# Editing a nanobody against a Salmondvirus NUDIX hydrolase

The starting design is a 123-residue nanobody, modelled with its binding loops against a helical surface and a nearby acidic turn of a putative NUDIX hydrolase from Salmondvirus. Every structure and binding verdict here comes from computation, not experiment.

Target sequence: MKVILTLDEGDGRKPRKQSGVIPYRYNDEGDLEICMIRTKHANNWGLPKGGKEPDLSLEASAIKEAMEEAGLRGVPGKKIAKMEYVKGSTGRLQKVTWFLMQVHEELDNYLEVHQRERRWFSAEDALKKIDRDWKPVLKQAIKKLELGAS

Starting nanobody: QVQLVESGGGLVQAGGSLRLSCAASGRTSSPRIMGWFRQAPGKERESVAAIILLLDFPHYADSVKGRFTISRDNSKNTVYLQMNSLKPEDTAVYYCAARRGGRGIGEEAYFYWGQGTQVTVSS

Co-folded model of the target and the binder:
Amino acid sequence: MKVILTLDEGDGRKPRKQSGVIPYRYNDEGDLEICMIRTKHANNWGLPKGGKEPDLSLEASAIKEAMEEAGLRGVPGKKIAKMEYVKGSTGRLQKVTWFLMQVHEELDNYLEVHQRERRWFSAEDALKKIDRDWKPVLKQAIKKLELGAS
Amino acid sequence: QVQLVESGGGLVQAGGSLRLSCAASGRTSSPRIMGWFRQAPGKERESVAAIILLLDFPHYADSVKGRFTISRDNSKNTVYLQMNSLKPEDTAVYYCAARRGGRGIGEEAYFYWGQGTQVTVSS
């Protein structure tokens, strides 16, 4: 499991805990694809994530965000990364725990369907299009999936 | 269809070095993982090294870690295995192999295999 540290300590408050998923599937040719999201008008693609719910585990919170932000259901996988960053709007340090999720269902109606775009990418295109700061998380996910077992 | 051709094998004294090359050719989509396997007399074929081409990320068997280096030529479909500090137990036929990634085809996803090149390390 990889820890990604920022150069910035934030504003000194305790870090806010978040969790998210790397949603993936294999297409009919057996090729790995990654589902990414973005808000309308954003240039960069990201991954579903959100704050830890008080009454849910980090894993369960991440699954909930996948449904709410992307309309995705799937089988949760292993925890593959942690990252830290400072949230620009608040100055507060964030710690995000990332889980793999193999997607087996996409819903057409979900909480943020009108606020977000959802799209499937090849692994190569996903690396090109993802927000620069999240690229290490995606690389870790691809490494785990491409080298195989478990 | 992808064809894999190994080269660089031969006879070398213990402690010596060899560099194997694997050239991939064909019209189909490029493989995502290329690797090296070896089979010594009387033993089963075993993985030696692999590289995830998209990430330029290598992986090695414990028995060769620190002595062997897998790499590739970005401008060519060629993968290399630099073998240093060779030991008699490295004697084997070395095979280049290629696969597409994918969960459902794990290790069995190695669709393409070279003919093999003999490496013999004399004591």

Numbering runs sequentially along each chain, not by an antibody scheme.

The nanobody's CDR2 loop covers the helices. Its Leu54 rests on target Ala123, Glu124 and Leu127, while its Ile52, Leu55, Phe57 and His59 line the stretch from target Lys139 to Leu147. Arg32 in CDR1 and Arg100 in CDR3 form salt bridges with target Asp31. Each candidate is made from, and compared with, the best version so far: the working design.

## Candidate 1: Ile33 to Arg

Is Ile33 to Arg an upgrade or a downgrade for binding?

Result: A predicted downgrade, so Ile33 stays.

In CDR1, Ile33 leans on target Glu146. Arginine could in principle pair with that acid, but the candidate has no reliable pose. An opposite charge nearby does not guarantee a salt bridge.

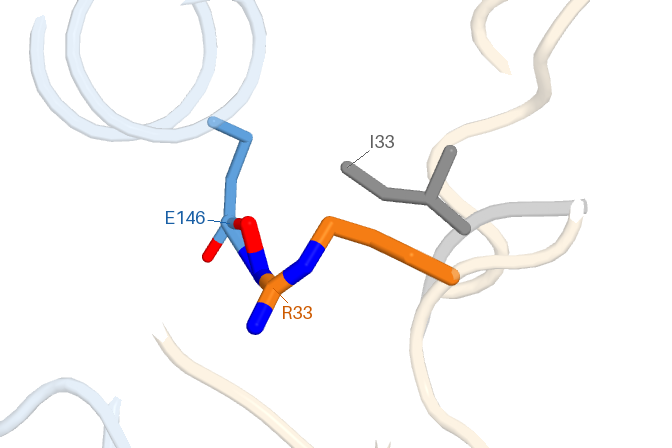
Ile33 to Arg beside target Glu146, with the old side chain gray, the new one orange and target residues blue. Each close-up shows one of several predicted models, with close polar atoms joined by dashes; the text follows the consensus of the predictions, so the two can differ.

## Candidate 2: Ile52 to Trp

Does Ile52 to Trp affect how the nanobody binds?

Result: It seems to: predicted binding weakens, and the edit is dropped.

Ile52 fits against target Lys143, Glu146 and Leu147. With tryptophan, the nanobody cannot be placed with confidence, perhaps because the double ring is too large to lie against this helix.

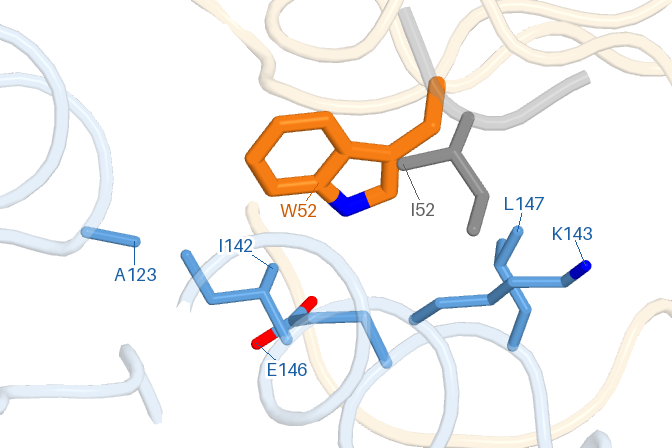
Ile52 to Trp among target Ala123, Ile142, Lys143, Glu146 and Leu147.

## Candidate 3: Arg103 to Leu

How does Arg103 to Leu alter the interaction?

Result: It leaves the predicted interaction about the same, and is not adopted.

Arg103, in CDR3, lies against target Tyr26. The leucine candidate's placement is uncertain, so contacts cannot explain why losing the charge matters so little.

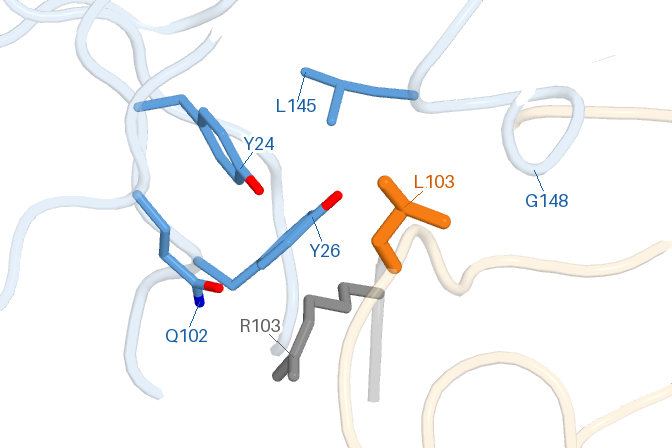
Arg103 to Leu near target Tyr24, Tyr26, Leu145 and Gly148.

## Candidate 4: Ile33 to Lys and Gly101 to Leu

Ile33 to Lys with Gly101 to Leu would impair recognition of the target: true?

Result: Not true; predicted recognition improves, and both edits enter the working design.

Where Ile33 leaned on target Glu146, Lys33 hydrogen-bonds to its backbone. Gly101, in CDR3, only grazed the target, whereas Leu101 presses on Glu146 and makes a backbone hydrogen bond with target Leu32.

Elsewhere, binder Arg32 gains a salt bridge to target Glu124, and binder Arg103 a backbone bond to target Gly30. Binder Ile52 leaves target Lys143 and Leu147, and binder Arg99 loses its bond to the Glu146 backbone. This candidate cannot separate the contributions of its edits.

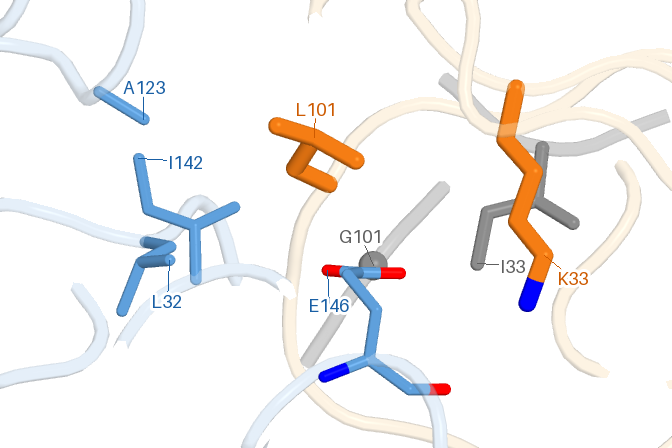
Ile33 to Lys and Gly101 to Leu with target Leu32, Ala123, Ile142 and Glu146.

## Candidate 5: Arg103 to Phe

Would Arg103 to Phe hurt the nanobody's grip?

Result: Yes, predicted binding weakens sharply. The working design is unchanged.

Arg103 now touches target Tyr26 and bonds to target Gly30 through its backbone. Phenylalanine might seem a natural partner for tyrosine, but no dependable pose emerges. Its broad ring may fit this loop poorly.

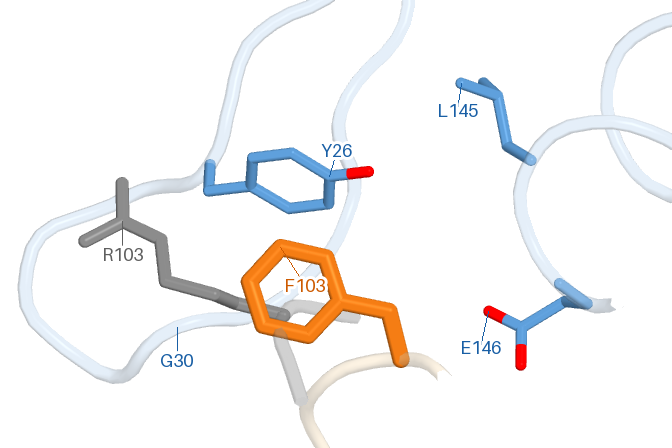
Arg103 to Phe, laid onto the earlier pose, near target Tyr26, Gly30, Leu145 and Glu146.

## Candidate 6: Ala109 to Val

Does Ala109 to Val make the association less stable?

Result: Yes, the modelled association is far less stable, so Ala109 stays.

This CDR3 alanine has no consistent contact with the target, yet valine leaves the complex poorly defined. Contacts do not explain the loss, though a branched side chain might disturb the loop's shape.

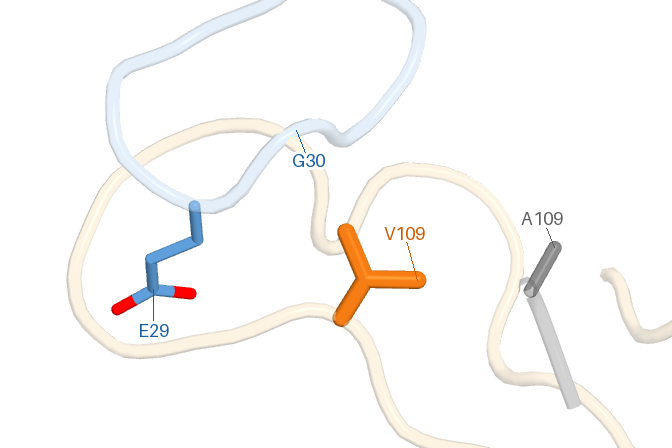
Ala109 to Val, laid onto the earlier pose, with target Glu29 and Gly30.

## Candidate 7: Arg103 to Pro

For binding, is Arg103 to Pro an upgrade or a downgrade?

Result: A large predicted upgrade, and Pro103 is carried forward.

Proline gives up the backbone bond to target Gly30, but stays against target Tyr26 and adds Ala149. Binder Ile52 also regains target Leu147. Proline's ring restricts the backbone, so it may favor a useful loop shape in a way that arginine, leucine and phenylalanine do not.

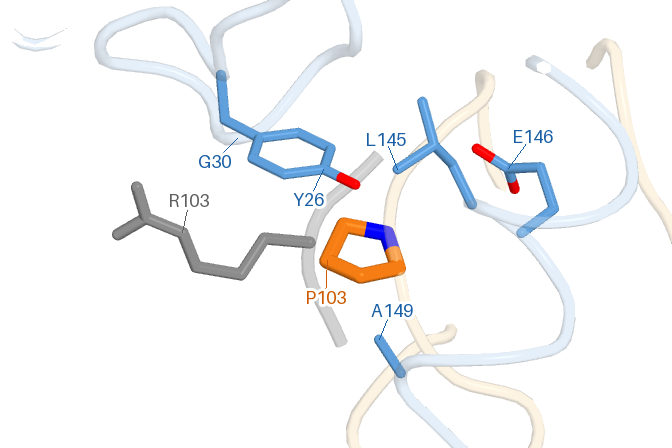
Arg103 to Pro with target Tyr26, Gly30, Leu145, Glu146 and Ala149.

## Candidate 8: Leu101 to Ile

Does Leu101 to Ile make a difference to binding?

Result: It seems to: predicted binding weakens greatly, and Leu101 remains.

Leucine supplies packing against target Glu146 and a backbone bond to target Leu32, while isoleucine yields no trustworthy pose. The two are the same size, but isoleucine branches closer to the backbone, which the loop may not accommodate.

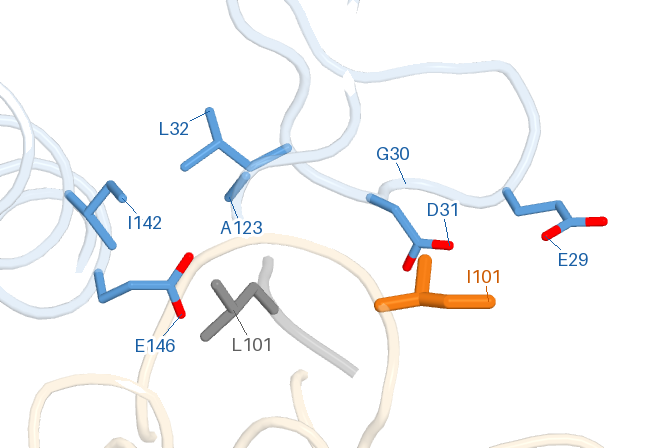
Leu101 to Ile, laid onto the earlier pose, near target Gly30, Asp31, Leu32 and Glu146.

## Candidate 9: Arg32 to Glu

What does Arg32 to Glu do to the interaction?

Result: The predicted interaction is diminished, so Arg32 stays.

The arginine forms a salt bridge with target Glu124. Glutamate puts a negative charge beside that same acid, and repulsion is a likely cost. Binder Ile52 and Phe57 also slip off target Leu147, and binder Arg99 loses a bond to the backbone of target Gly30.

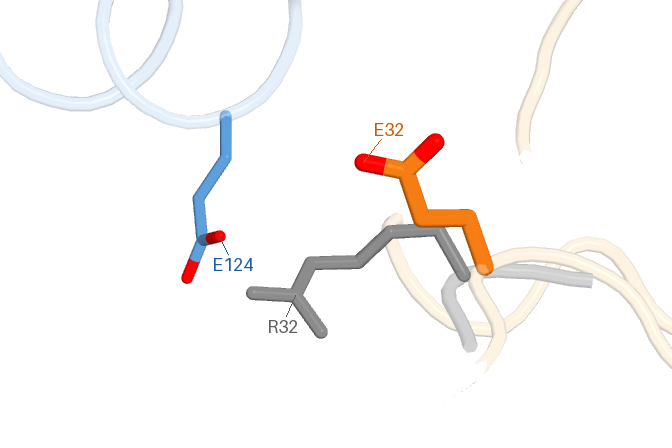
Arg32 to Glu beside target Glu124.

## Candidate 10: Leu54 to Trp

Is it true that Leu54 to Trp would impair recognition?

Result: True, predicted recognition is severely impaired. The edit is discarded.

Leu54 nestles against target Ala123, Glu124 and Leu127. The tryptophan candidate finds no convincing placement, suggesting that this patch lacks room for a much larger hydrophobic group.

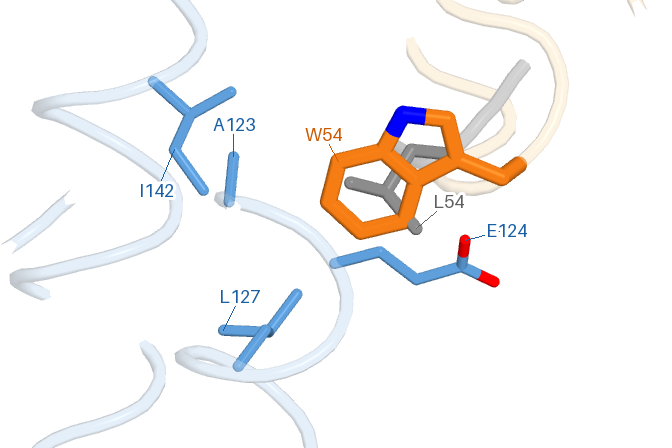
Leu54 to Trp with target Ala123, Glu124, Leu127 and Ile142.

## Candidate 11: Leu101 to Gly

Would Leu101 to Gly loosen the nanobody's hold?

Result: Yes, it is predicted to weaken binding, so leucine is kept.

Restoring glycine removes the backbone bond to target Leu32 and leaves only glancing contact with target Gly30, Asp31 and Glu146. Binder Arg99 loses a salt bridge to Asp31. Binder Lys33 and Gly104 gain bonds to the Glu146 backbone, apparently too little to compensate. This reversal indicates that Leu101 contributes in its own right.

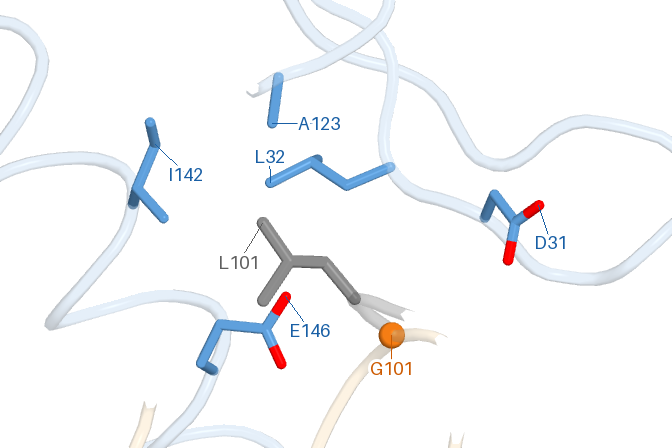
Leu101 to Gly with target Asp31, Leu32, Ala123, Ile142 and Glu146.

## Candidate 12: Leu101 to Met and Pro103 to Gly

Do Leu101 to Met and Pro103 to Gly together destabilize the association?

Result: Yes, computed stability falls steeply, and neither edit is kept.

Met101 only brushes target Glu29, Gly30 and Asp31, without leucine's hold on target Leu32 and Glu146. Gly103 loses target Ala149 and scarcely meets Tyr26, while binder Arg100 stops packing against Asp31. Both replacements are more flexible and may slacken CDR3, but neither can be blamed alone.

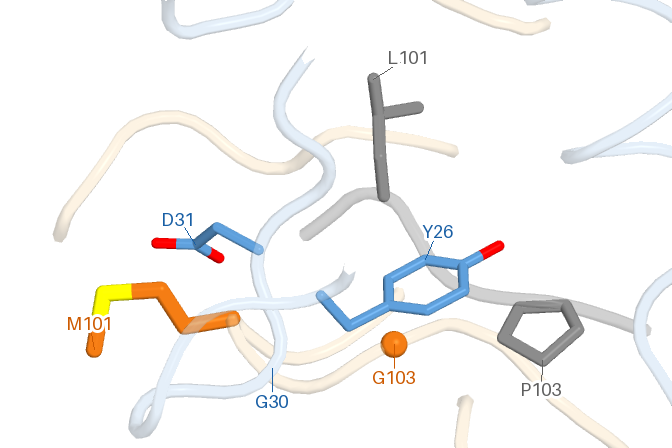
Leu101 to Met and Pro103 to Gly near target Tyr26, Gly30 and Asp31, with the old binder laid onto the new pose.

## Candidate 13: Lys33 to Val

Is Lys33 to Val a step up or down for binding?

Result: A predicted step up, and Val33 joins the working design.

By this stage Lys33 forms a salt bridge with target Glu146, which valine hardly reaches. The pose shifts, and binder Arg32 leaves target Glu124 to pair with Glu146 and bond to the backbone of target Gly30. Binder Arg99 bonds to the Glu146 backbone, while binder Phe57 and His59 lose target Leu147.

The benefit looks indirect: a short, neutral side chain may free Glu146 for the neighboring arginine.

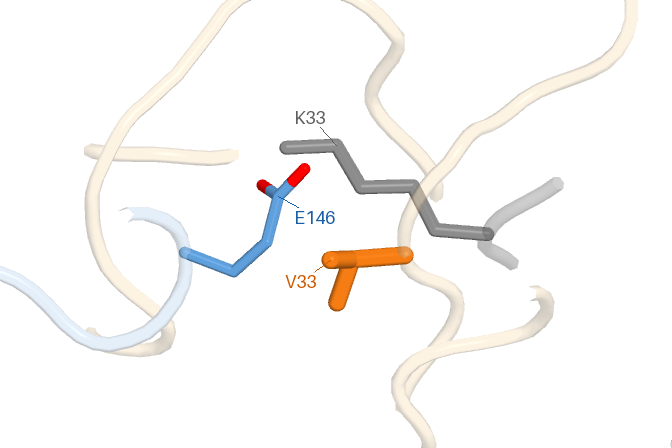
Lys33 to Val beside target Glu146.

## Candidate 14: Leu101 to Gly

In the shifted pose, does Leu101 to Gly affect binding?

Result: It seems to: predicted binding is much weaker. Leu101 stays.

Leucine now rests on target Gly30, whereas glycine merely skims target Glu146. Binder Arg99 loses its salt bridge and Gly104 its backbone bond to Glu146, and binder Pro103 leaves target Gly148. Although binder Arg32 gains target Asp31 and binder Phe57 regains Leu147, the losses along CDR3 suggest that leucine supports the whole loop.

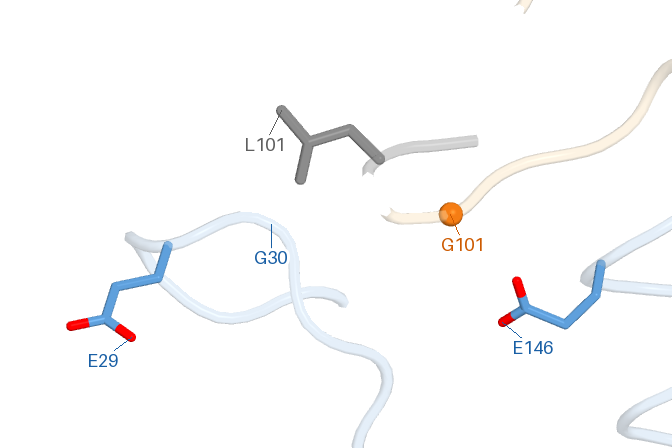
Leu101 to Gly with target Glu29, Gly30 and Glu146.

## Candidate 15: Leu54 to Pro

How does Leu54 to Pro change the interaction?

Result: The modelled interaction is greatly diminished, so Leu54 remains.

Leucine now touches target Ile142 as well as Ala123, Glu124 and Leu127. Proline gives no well-defined complex. It probably reaches less of this patch, and its rigid ring may distort CDR2.

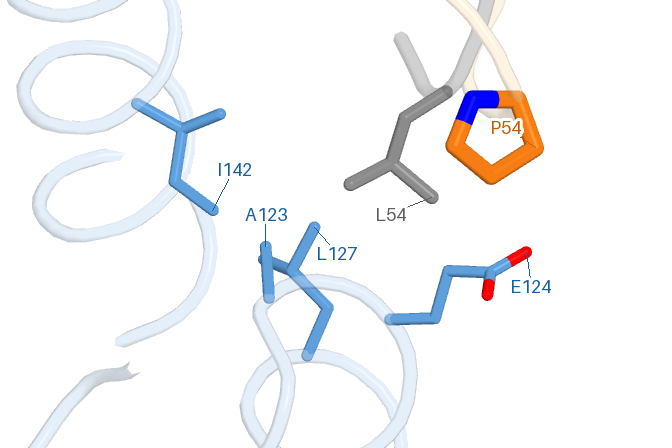
Leu54 to Pro with target Ala123, Glu124, Leu127 and Ile142.

## Candidate 16: Arg32 to Lys

Arg32 to Lys would impair recognition: true or false?

Result: True, predicted recognition suffers badly, and arginine is retained.

Arg32 spans target Glu146 and the backbone of target Gly30. Lysine keeps the charge but only grazes target Asp31, and binder Pro103 loses target Gly148. Arginine's longer reach and broad, hydrogen-bonding tip probably matter here.

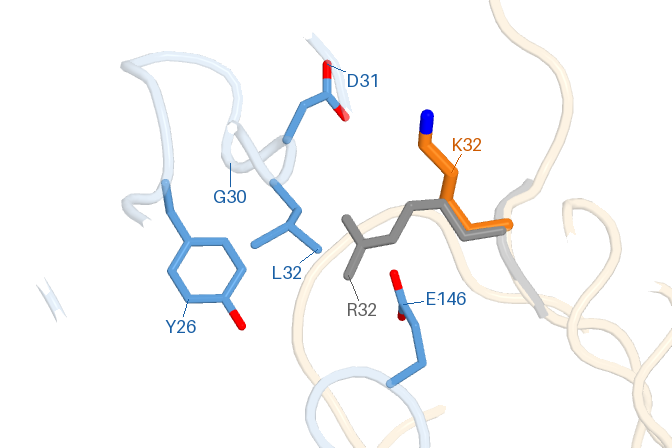
Arg32 to Lys among target Tyr26, Gly30, Asp31, Leu32 and Glu146.

## Candidate 17: Phe57 to Asp

Would Phe57 to Asp hurt the grip on the target?

Result: No, it is predicted to improve it. Asp57 enters the working design.

Phe57 lies against target Lys143. Aspartate keeps that contact and adds a salt bridge, while binder His59 returns to target Leu147. With lysine as the partner, a complementary charge appears more useful than a large hydrophobic ring.

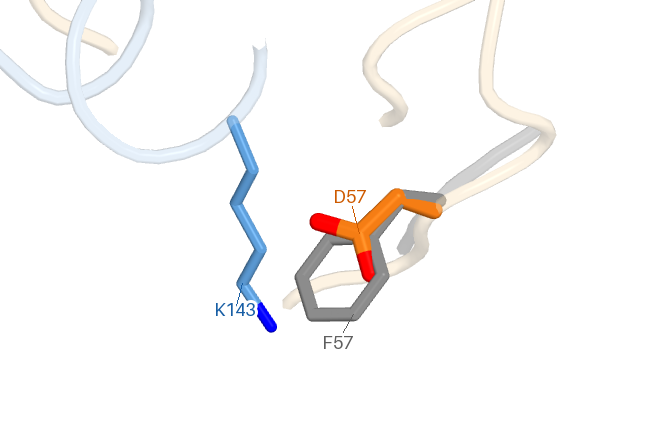
Phe57 to Asp beside target Lys143.

## Candidate 18: Arg32 to Lys

With Asp57 in place, does Arg32 to Lys make the association less stable?

Result: Yes, it is predicted to be far less stable, so Arg32 stays.

Arginine still pairs with target Glu146, and the lysine candidate has no credible pose. Positive charge alone again seems insufficient.

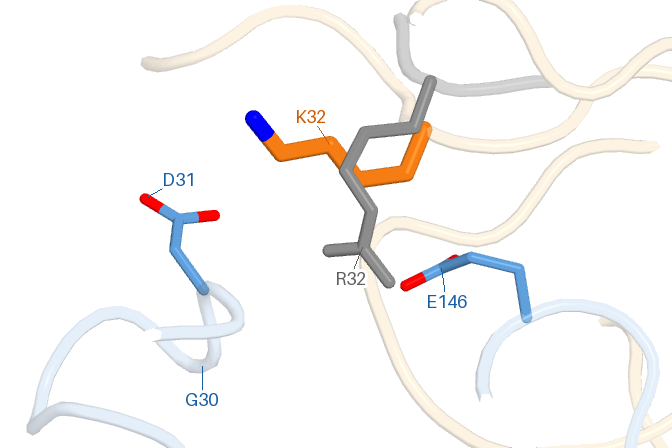
Arg32 to Lys with target Gly30, Asp31 and Glu146.

## The final design

The best design overall is candidate 17: QVQLVESGGGLVQAGGSLRLSCAASGRTSSPRVMGWFRQAPGKERESVAAIILLLDDPHYADSVKGRFTISRDNSKNTVYLQMNSLKPEDTAVYYCAARRLGPGIGEEAYFYWGQGTQVTVSS

It differs from the start by Ile33 to Val, Phe57 to Asp, Gly101 to Leu and Arg103 to Pro. Its predicted binding is far better, and its interface is modelled with confidence.

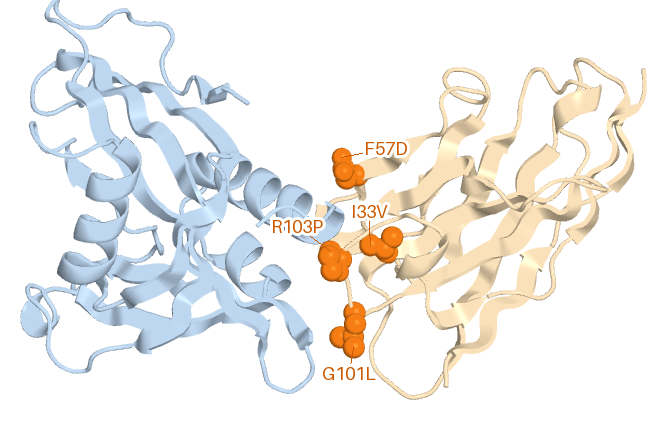
The final complex, with the target pale blue, the binder pale orange and side chains that differ from the start as orange spheres.

## What this target wants from a binder

Along the helices, the predictions favor medium-sized hydrophobic side chains. Binder Leu54 covers target Ala123, Glu124, Leu127 and Ile142, while binder Ile52 and Leu55 follow the helix from Lys139 to Leu147. Binder His59 and Ile105 also meet Leu147, and an aspartate at binder position 57 complements target Lys143.

At the acidic sites, they favor arginine: binder Arg32 and Arg99 pair with target Glu146, and binder Arg100 with target Asp31. Next to Arg32, small, neutral Val33 fares better than lysine. In CDR3, Leu101 against target Gly30 and Pro103 against target Gly148 appear to shape a loop that lets binder Gly104 bond to the Glu146 backbone.

The predictions disfavor tryptophan at binder positions 52 and 54, proline at 54, glutamate or lysine at 32, arginine at 33, glycine at 101 and phenylalanine at 103. They also warn against trusting edits that look mild, such as Leu101 to Ile or Ala109 to Val, where the loop's shape may matter as much as direct contact.